# Nanobody design against a ribbon-helix-helix protein

A phenylalanine, the only aromatic residue in the site, lies among aliphatic and charged side chains on a mostly helical face of the target, a ribbon-helix-helix domain-containing protein from Alphaproteobacteria. The binder is a 123-residue nanobody (VHH). Every structure here is computed rather than measured, as is every call on whether binding rises, falls or holds.

Target sequence: MIRKHSVSLHGHRTSFSLEDDFYTELTRIADARDLSLAALIAEIDDARDGEINLSSAIRLFVLAEVKARR

Starting nanobody: QVQLVETGGGLVQAGGSLRLSCAASGSTAGIEVTGWFRQAPGKEREFVATIVIVFGKLYYADSVKGRFTISRDNGKNMVYLQMHSLKPEDTAIYYCAASLGLIAKEPRYFNYWGQGTQVTVSS

Here is the predicted structure of the unmutated complex.
């Protein structure tokens, strides 16, 4: 199920949409890194190519993390 | 653990070129950011150039833009720094570094470091 989420990044409210499994995995990664979810998303937002929207950047990040765990 | 080994440093005249190489070995699968920092005598370690691997995003310090090019060979776990138009102020120990996080410019967020290679640019 895809859900809309909101987060404050650099003083601005930003929304993104994620499927539940991606959101769950993103939360797990943030916890493992001792980061708030907002802090991890801010890192992804700062690091992404400007051509990739935030939701897609988050999905790509989660995919890369899951692949690295194998 | 990740091991990083730099090569390619040396003495060069101003205006010259050098290419630095960094070989990564060990458990490299978790690396998110890799690249180069440098430290001149009496100064703090500073950002030079880095790559955010998942996105292919390149960062350069303003002082090196247009003169330095960072690249990565995924198949060989190699990172390169091509340096052109070298200046005496580029004289420093150059460090290869790798991070498990996405912060790309702050040395304190990098988990693995090479021993460094000296670059000396004479006038």
């Amino acid at each position: 199920m895809i859900r809309k989420h909101s987060v404050s990044l650099h003083g601005h409210r930003t929304s993104f949409s994620l499927e539940d499994d991606f959101y769950t995995e993103l939360t797990r990664i943030a916890d493992a890194r001792d980061l708030s979810l907002a802090a991890l998303i801010a890192e992804i937002d700062d690091a992404r190519d400007g051509e990739i929207n935030l939701s897609s950047a988050i999905r790509l990040f989660v995919l890369a993390e899951v692949k690295a765990r194998r | 653990q990740v091991q990083l080994v730099e090569t390619g440093g040396g003495l060069v005249q101003a205006g010259g070129s050098l290419r630095l190489s960094c070989a990564a070995s060990g458990s490299t699968a978790g690396i998110e950011v890799t690249g180069w920092f440098r430290q001149a005598p009496g100064k703090e370690r500073e950002f030079v150039a880095t790559i955010v691997i998942v996105f292919g995003k390149l960062y350069y310090a303003d002082s090196v833009k247009g003169r330095f090019t960072i690249s990565r060979d995924n198949g060989k776990n190699m990172v390169y720094l091509q340096m052109h138009s070298l200046k005496p102020e580029d004289t420093a120990i150059y460090y290869c570094a790798a991070s498990l996080g996405l912060i790309a410019k702050e040395p304190r967020y990098f988990n693995y470091w090479g021993q460094g290679t000296q670059v000396t640019v004479s006038s």

Numbering runs sequentially along each chain and follows no antibody scheme. In the starting model, the binder's CDR1 lies by target Arg33, Glu65 and Ala68. CDR2 covers the stretch from target Ile44 to Leu60, and CDR3 reaches target Arg33, Glu43, Ile44, Ala47 and Phe61. Each mutant carries one substitution in the binder and is compared with the working design, the best sequence up to that point.

## 1. F55S

Status of F55S: predicted affinity falls below that of the starting design. Binder Phe55, in CDR2, packs against target Ile44, Ala47, Arg48 and Ala57, while the serine mutant cannot be placed on the target with confidence. A small polar side chain probably leaves this largely nonpolar patch uncovered. Phe55 stays.

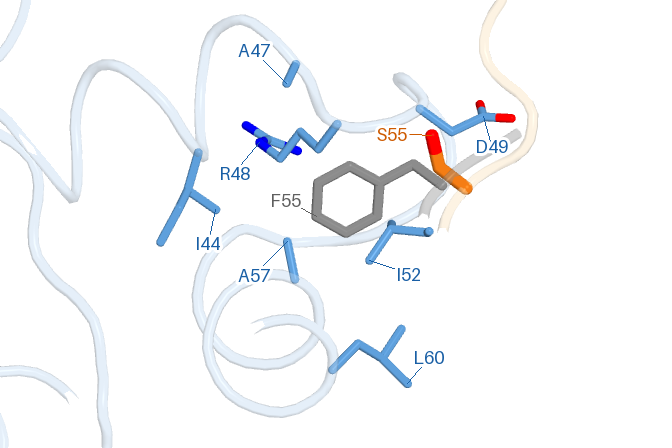
F55S laid onto the earlier pose near target Ile44, Ala47, Arg48 and Ala57, with the old side chain in gray, the new one in orange and target residues in blue. Dashes in these pictures mark polar contacts in a single prediction; a bond that most other predictions lack is treated as absent in the text.

## 2. V52T

In our computational screen, V52T weakens binding. Binder Val52, in CDR2, rests on target Ala47, and the mutant yields no reliable pose. Threonine has nearly the shape of valine but trades a methyl for a hydroxyl, which may be costly beside an alanine side chain that cannot hydrogen-bond. The working design keeps valine.

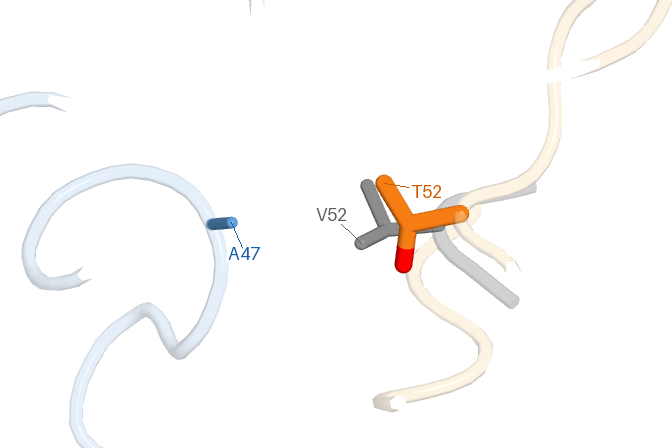
V52T beside target Ala47.

## 3. F55I

The thing to know about F55I is that it is predicted to weaken the interaction. Isoleucine keeps this CDR2 position hydrophobic, yet no dependable model of the complex emerges. Its short, branched side chain may not span the surface from target Ile44 to Ala57 as the ring does. The substitution is dropped.

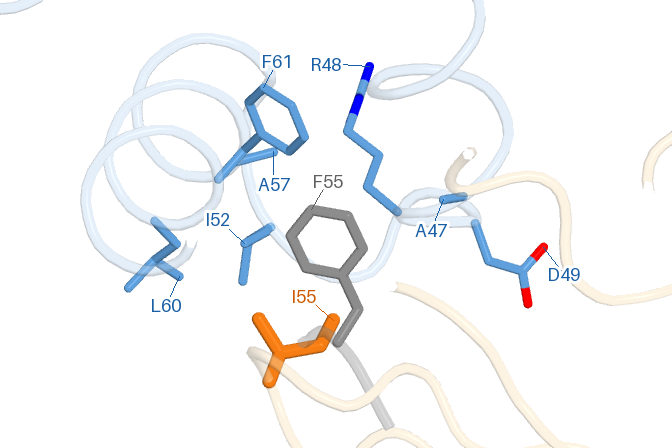
F55I among target Ala47, Arg48, Ile52, Ala57, Leu60 and Phe61.

## 4. F55M

Status of F55M: computed affinity is lower than in the working design. The mutant's placement is too uncertain to show whether any of the ring's packing survives. Methionine is long and nonpolar, but also thin and flexible, so reach alone seems insufficient. Phenylalanine remains.

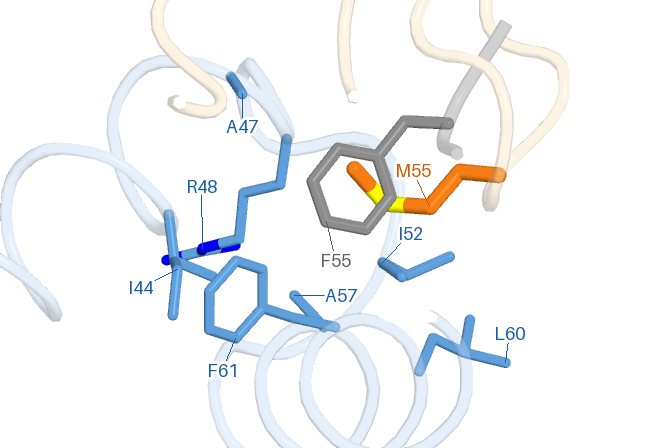
F55M with target Ile44, Ala47, Arg48, Ala57 and Phe61.

## 5. F55L

Our computational screen predicts weaker binding for F55L. Leucine branches at the same carbon as phenylalanine, but again the model settles on no convincing pose. Taken with serine, isoleucine and methionine, this suggests that the patch around target Ile44 and Ala47 prefers a broad, flat ring. Phe55 is retained.

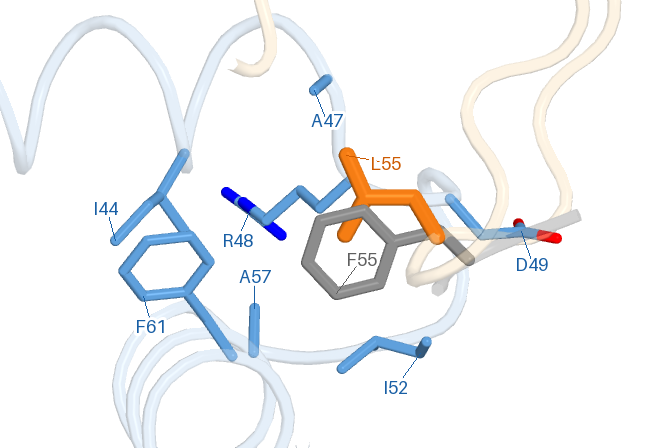
F55L superimposed on the earlier pose, near target Ile44, Ala47, Arg48 and Ala57.

## 6. L102N

The thing to know about L102N is that it loosens the modelled interaction. Binder Leu102, in CDR3, nestles against target Glu43, Ile44, Ala47 and Phe61, whereas the mutant has no trustworthy pose. Asparagine is similar in size, but its amide probably fits poorly on this mostly hydrophobic surface. Leucine stays.

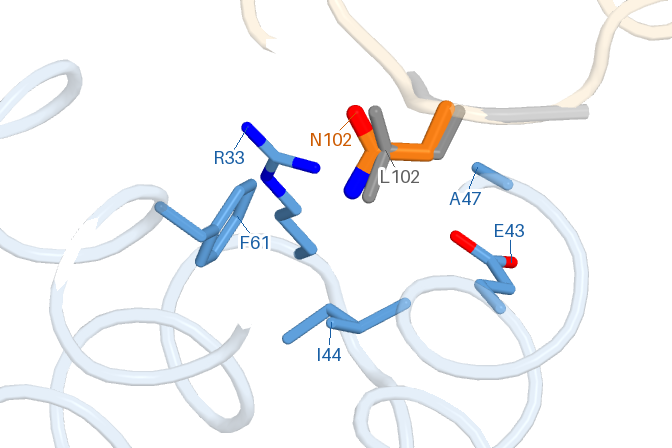
L102N placed on the earlier pose, with target Glu43, Ile44, Ala47 and Phe61.

## 7. G30D

Status of G30D: predicted affinity is about the same as in the working design. Binder Gly30, in CDR1, only grazes target Ala68, so there is little contact to lose. The aspartate mutant cannot be positioned reliably, which leaves the tie uncertain and unexplained. It is not carried forward.

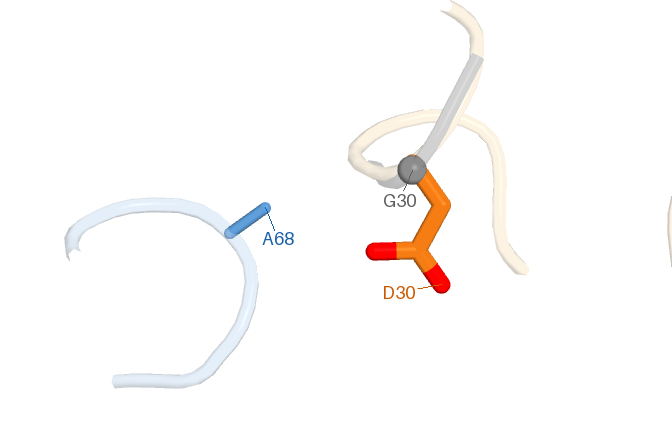
G30D near target Ala68.

## 8. K57R

In our computational screen, K57R strengthens binding. Binder Lys57, in CDR2, merely brushes target Ala47 and Arg48, while arginine hydrogen-bonds to the backbone of target Asp46 and Arg48. The charge is unchanged, so the gain likely comes from the guanidinium group, whose spread of donors can bridge backbone carbonyls where the helix gives way to a loop. K57R enters the working design.

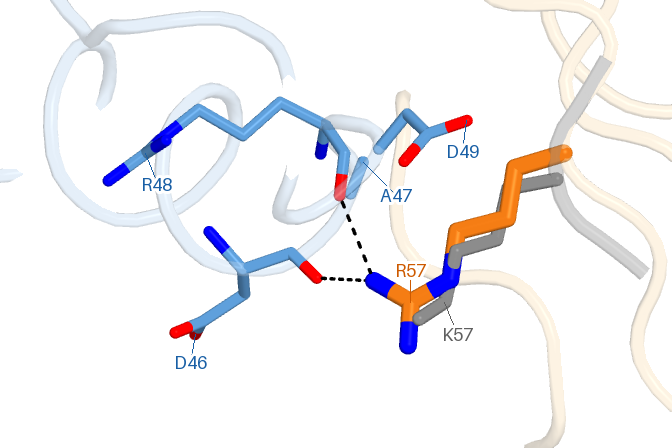
K57R beside target Asp46, Ala47, Arg48 and Asp49.

## 9. G30R

The thing to know about G30R is that it is expected to strengthen the interaction. In the current working design, binder Gly30 has no lasting contact with the target, and arginine only skims target Ala68. So light a touch does not explain the gain. G30R is carried forward alongside K57R.

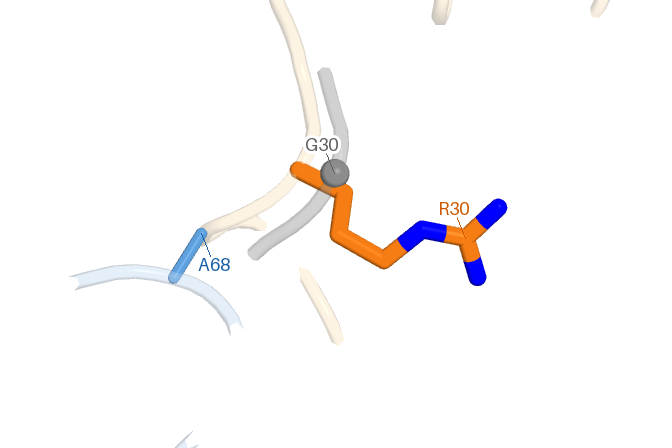
G30R near target Ala68.

## 10. L100F

Status of L100F: predicted affinity drops relative to the working design. Binder Leu100, in CDR3, makes only glancing contact with target Arg33 at this stage, while Phe100 hydrogen-bonds to it through the binder's backbone. That bond does not involve the ring, which gains no packing of its own. The contacts do not account for the loss, and leucine is kept.

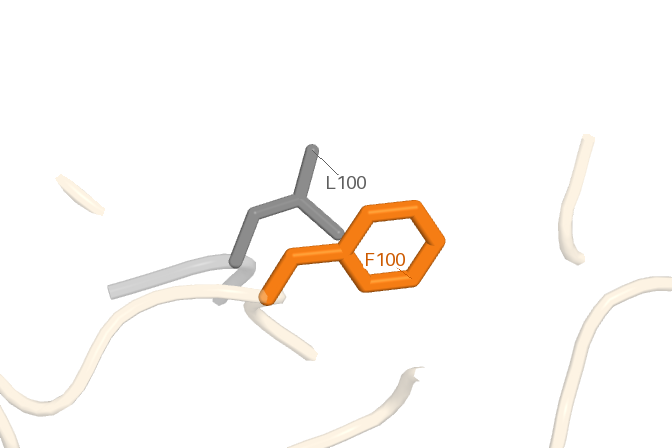
L100F, with no target residue close enough to be drawn.

## 11. L102W

Our computational screen has L102W weakening binding sharply. Where binder Leu102 fits against target Glu43, Ile44, Ala47 and Phe61, tryptophan gives no credible pose. The indole is probably too bulky for the space. Together with the asparagine mutant, this points to a need for both moderate size and nonpolar character. Leu102 remains.

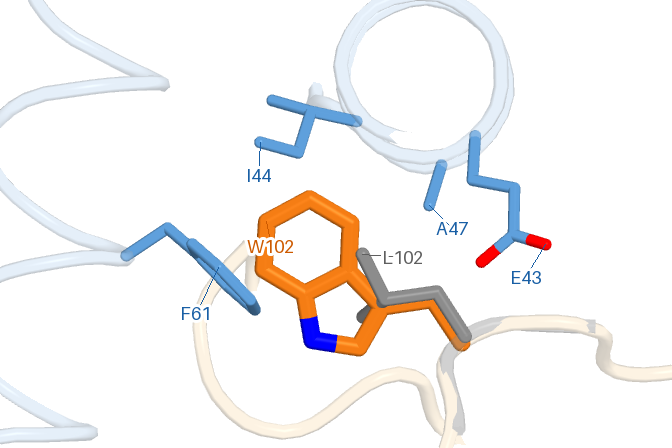
L102W overlaid on the earlier pose, among target Glu43, Ile44, Ala47 and Phe61.

## 12. R57Q

The thing to know about R57Q is that it greatly weakens the predicted interaction. The hydrogen bonds from binder Arg57 to the backbone of target Asp46 and Arg48 disappear, and glutamine instead leans on target Asp49. Glutamine is shorter and neutral, and lysine has the charge without making these bonds, so arginine's reach and donor geometry both appear to matter. Arg57 stays.

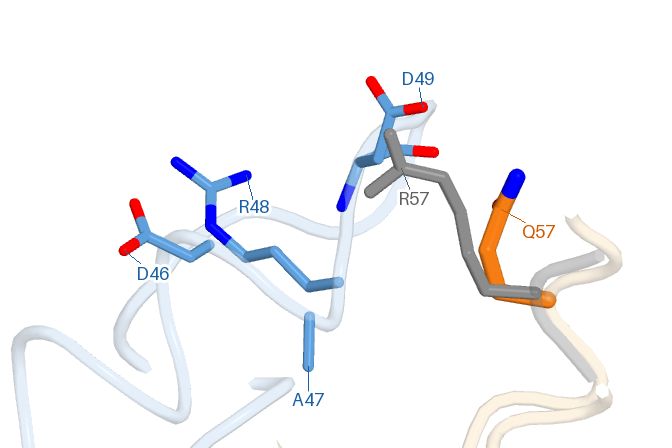
R57Q with target Asp46, Ala47, Arg48 and Asp49.

## 13. G101Y

Status of G101Y: computed affinity is far below that of the working design. Binder Gly101, in CDR3, just grazes target Arg33, and the mutant's pose is unresolved. Tyrosine may crowd the interface next to binder Leu102, or the loop may need a backbone shape that glycine adopts more easily. Glycine is retained.

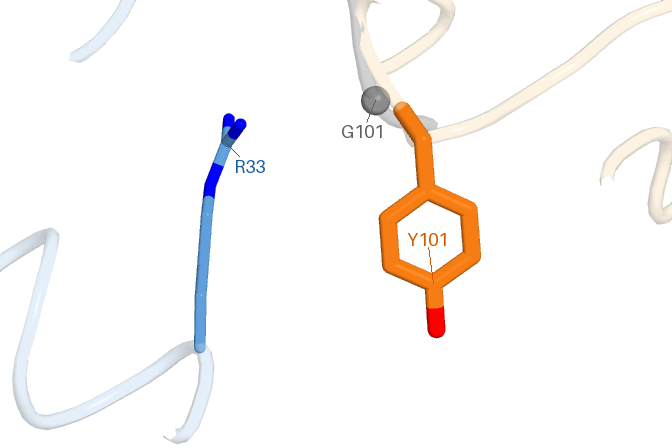
G101Y near target Arg33.

## 14. Y59E

In our computational screen, Y59E leaves binding essentially unchanged. Binder Tyr59, in CDR2, hydrogen-bonds to the backbone of target Asp46, while glutamate holds no persistent contact. The bond seems dispensable, perhaps because binder Arg57 engages the same stretch of backbone. With nothing gained, the working design keeps tyrosine.

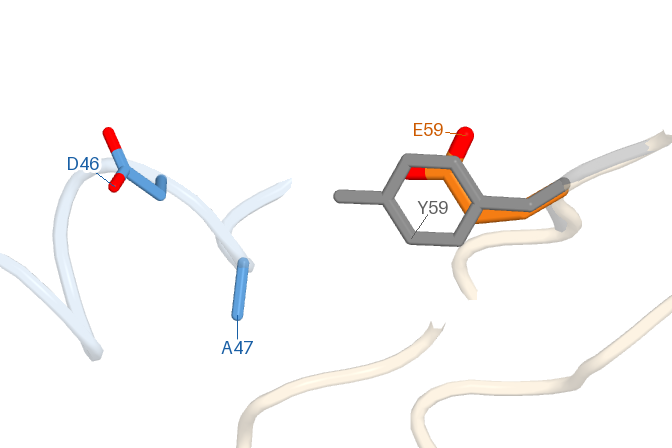
Y59E beside target Asp46 and Ala47.

## 15. E32R

The thing to know about E32R is that it tightens the modelled interaction. Binder Glu32, in CDR1, forms a salt bridge with target Arg33 but sits close to the like charge of target Glu65. Arginine reverses the arrangement, pairing with Glu65 while lying near Arg33. It also packs against target Ala64 and hydrogen-bonds to that residue's backbone.

Elsewhere, binder Leu100 gains a backbone hydrogen bond to target Arg33, and binder Val54 loses its packing on target Ala64. Since either charge at position 32 meets both attraction and repulsion, the added hydrogen bonding and packing are the likelier source of the gain. E32R joins the working design.

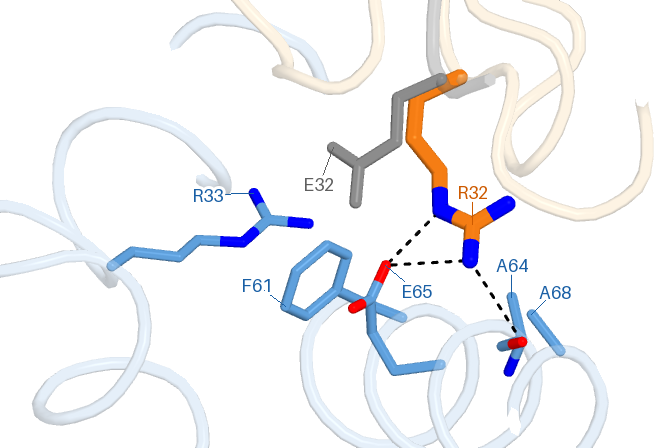
E32R among target Arg33, Phe61, Ala64, Glu65 and Ala68.

## 16. V54L

Status of V54L: predicted affinity is on a par with the working design. Binder Val54, in CDR2, packs on target Leu60, and leucine extends that contact to target Phe61 and Ala64. There is evidently room for a larger aliphatic group, but the extra contact brings no clear benefit. Valine stays.

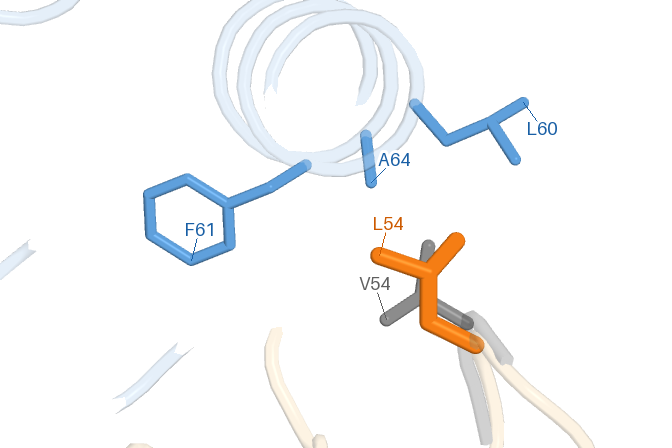
V54L against target Leu60, Phe61 and Ala64.

## 17. V52G

Our computational screen shows little change in binding for V52G. Glycine gives up the packing of binder Val52 on target Ala47. Binder Val54 also loses target Leu60, and the hydrogen bonds from binder Arg57 to the target's Arg48 backbone and from binder Tyr59 to its Asp46 backbone vanish.

The contacts do not explain why these losses cost so little. The result does suggest that threonine's earlier penalty comes from its hydroxyl more than from lost packing, although the two mutants have different backgrounds. Val52 is kept.

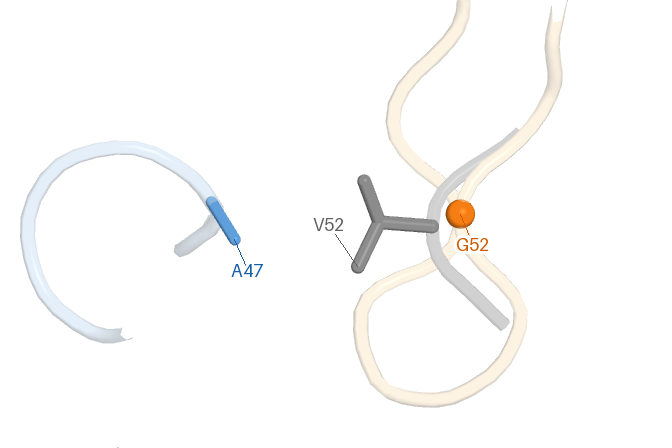
V52G beside target Ala47.

## 18. I103R

The thing to know about I103R is that it is predicted to leave the interaction much as it is. Binder Ile103, in CDR3, lies against target Glu43, and arginine replaces that packing with a salt bridge. The ion pair may only just repay the lost packing and the cost of shedding water. The substitution is not adopted.

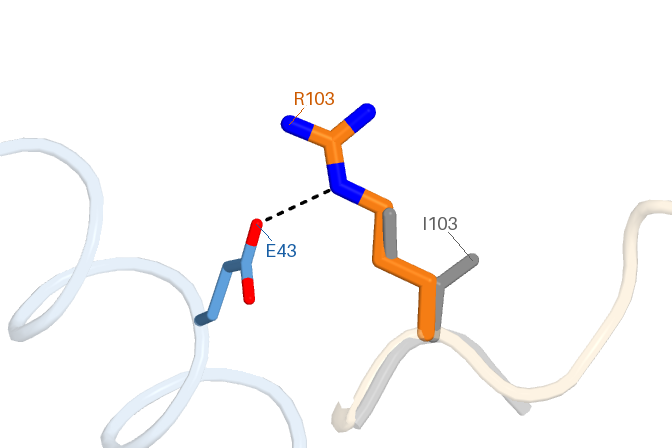
I103R next to target Glu43.

## 19. R32K

Status of R32K: predicted affinity falls steeply from that of the working design. Lysine keeps the salt bridge to target Glu65, packs against that residue, and still lies near the like charge of target Arg33. However, the packing and backbone hydrogen bond at target Ala64 are gone, as is the backbone bond from binder Leu100 to target Arg33. Positive charge alone appears insufficient, and the guanidinium's additional contacts probably set arginine apart. Arg32 stays.

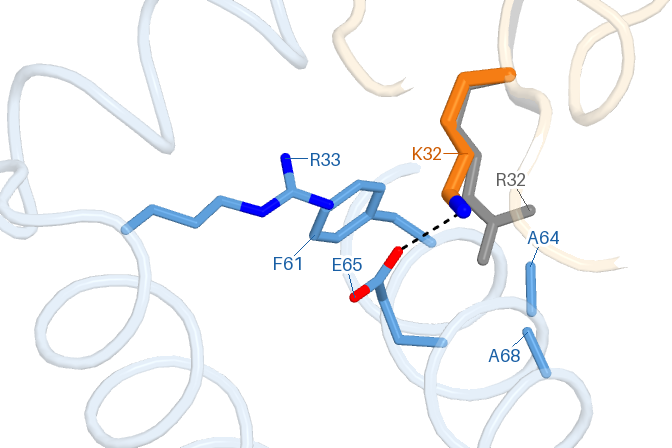
R32K among target Arg33, Phe61, Ala64, Glu65 and Ala68.

## The resulting design

The best design overall carries G30R, E32R and K57R. It is predicted to bind far better than the starting nanobody, with moderate confidence in the modelled interface.

Final nanobody: QVQLVETGGGLVQAGGSLRLSCAASGSTARIRVTGWFRQAPGKEREFVATIVIVFGRLYYADSVKGRFTISRDNGKNMVYLQMHSLKPEDTAIYYCAASLGLIAKEPRYFNYWGQGTQVTVSS

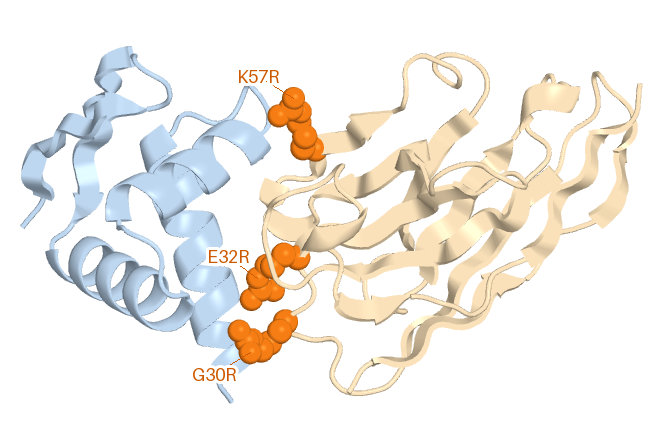
The whole final complex, with the target in pale blue, the binder in pale orange and side chains that differ from the start as orange spheres.

## What this target wants from a binder

The predictions favor a hydrophobic center with closely matched shapes. Binder position 55 does best with phenylalanine, which in the final model covers target Ile44, Ala47, Arg48, Ile52 and Ala57. Position 102 does best with leucine, against target Glu43, Ile44, Ala47 and Phe61.

Around that center, they favor arginines that reach the target's backbone. Binder Arg57 bonds to target Asp46 and Arg48, while binder Arg32 bonds to target Ala64 and pairs with Glu65. Lysine matches arginine at neither position. Arginine is also preferred at binder position 30, though no contact explains why.

Binder positions 54, 59 and 103 look more permissive, since gaining, losing or exchanging a contact there barely moves predicted binding. Position 52 tolerates glycine as well as valine.

The predictions argue against serine or nonaromatic hydrophobes at binder position 55, a polar or oversized residue at 102, glutamine at 57, threonine at 52, and the aromatic side chains tried at 100 and 101.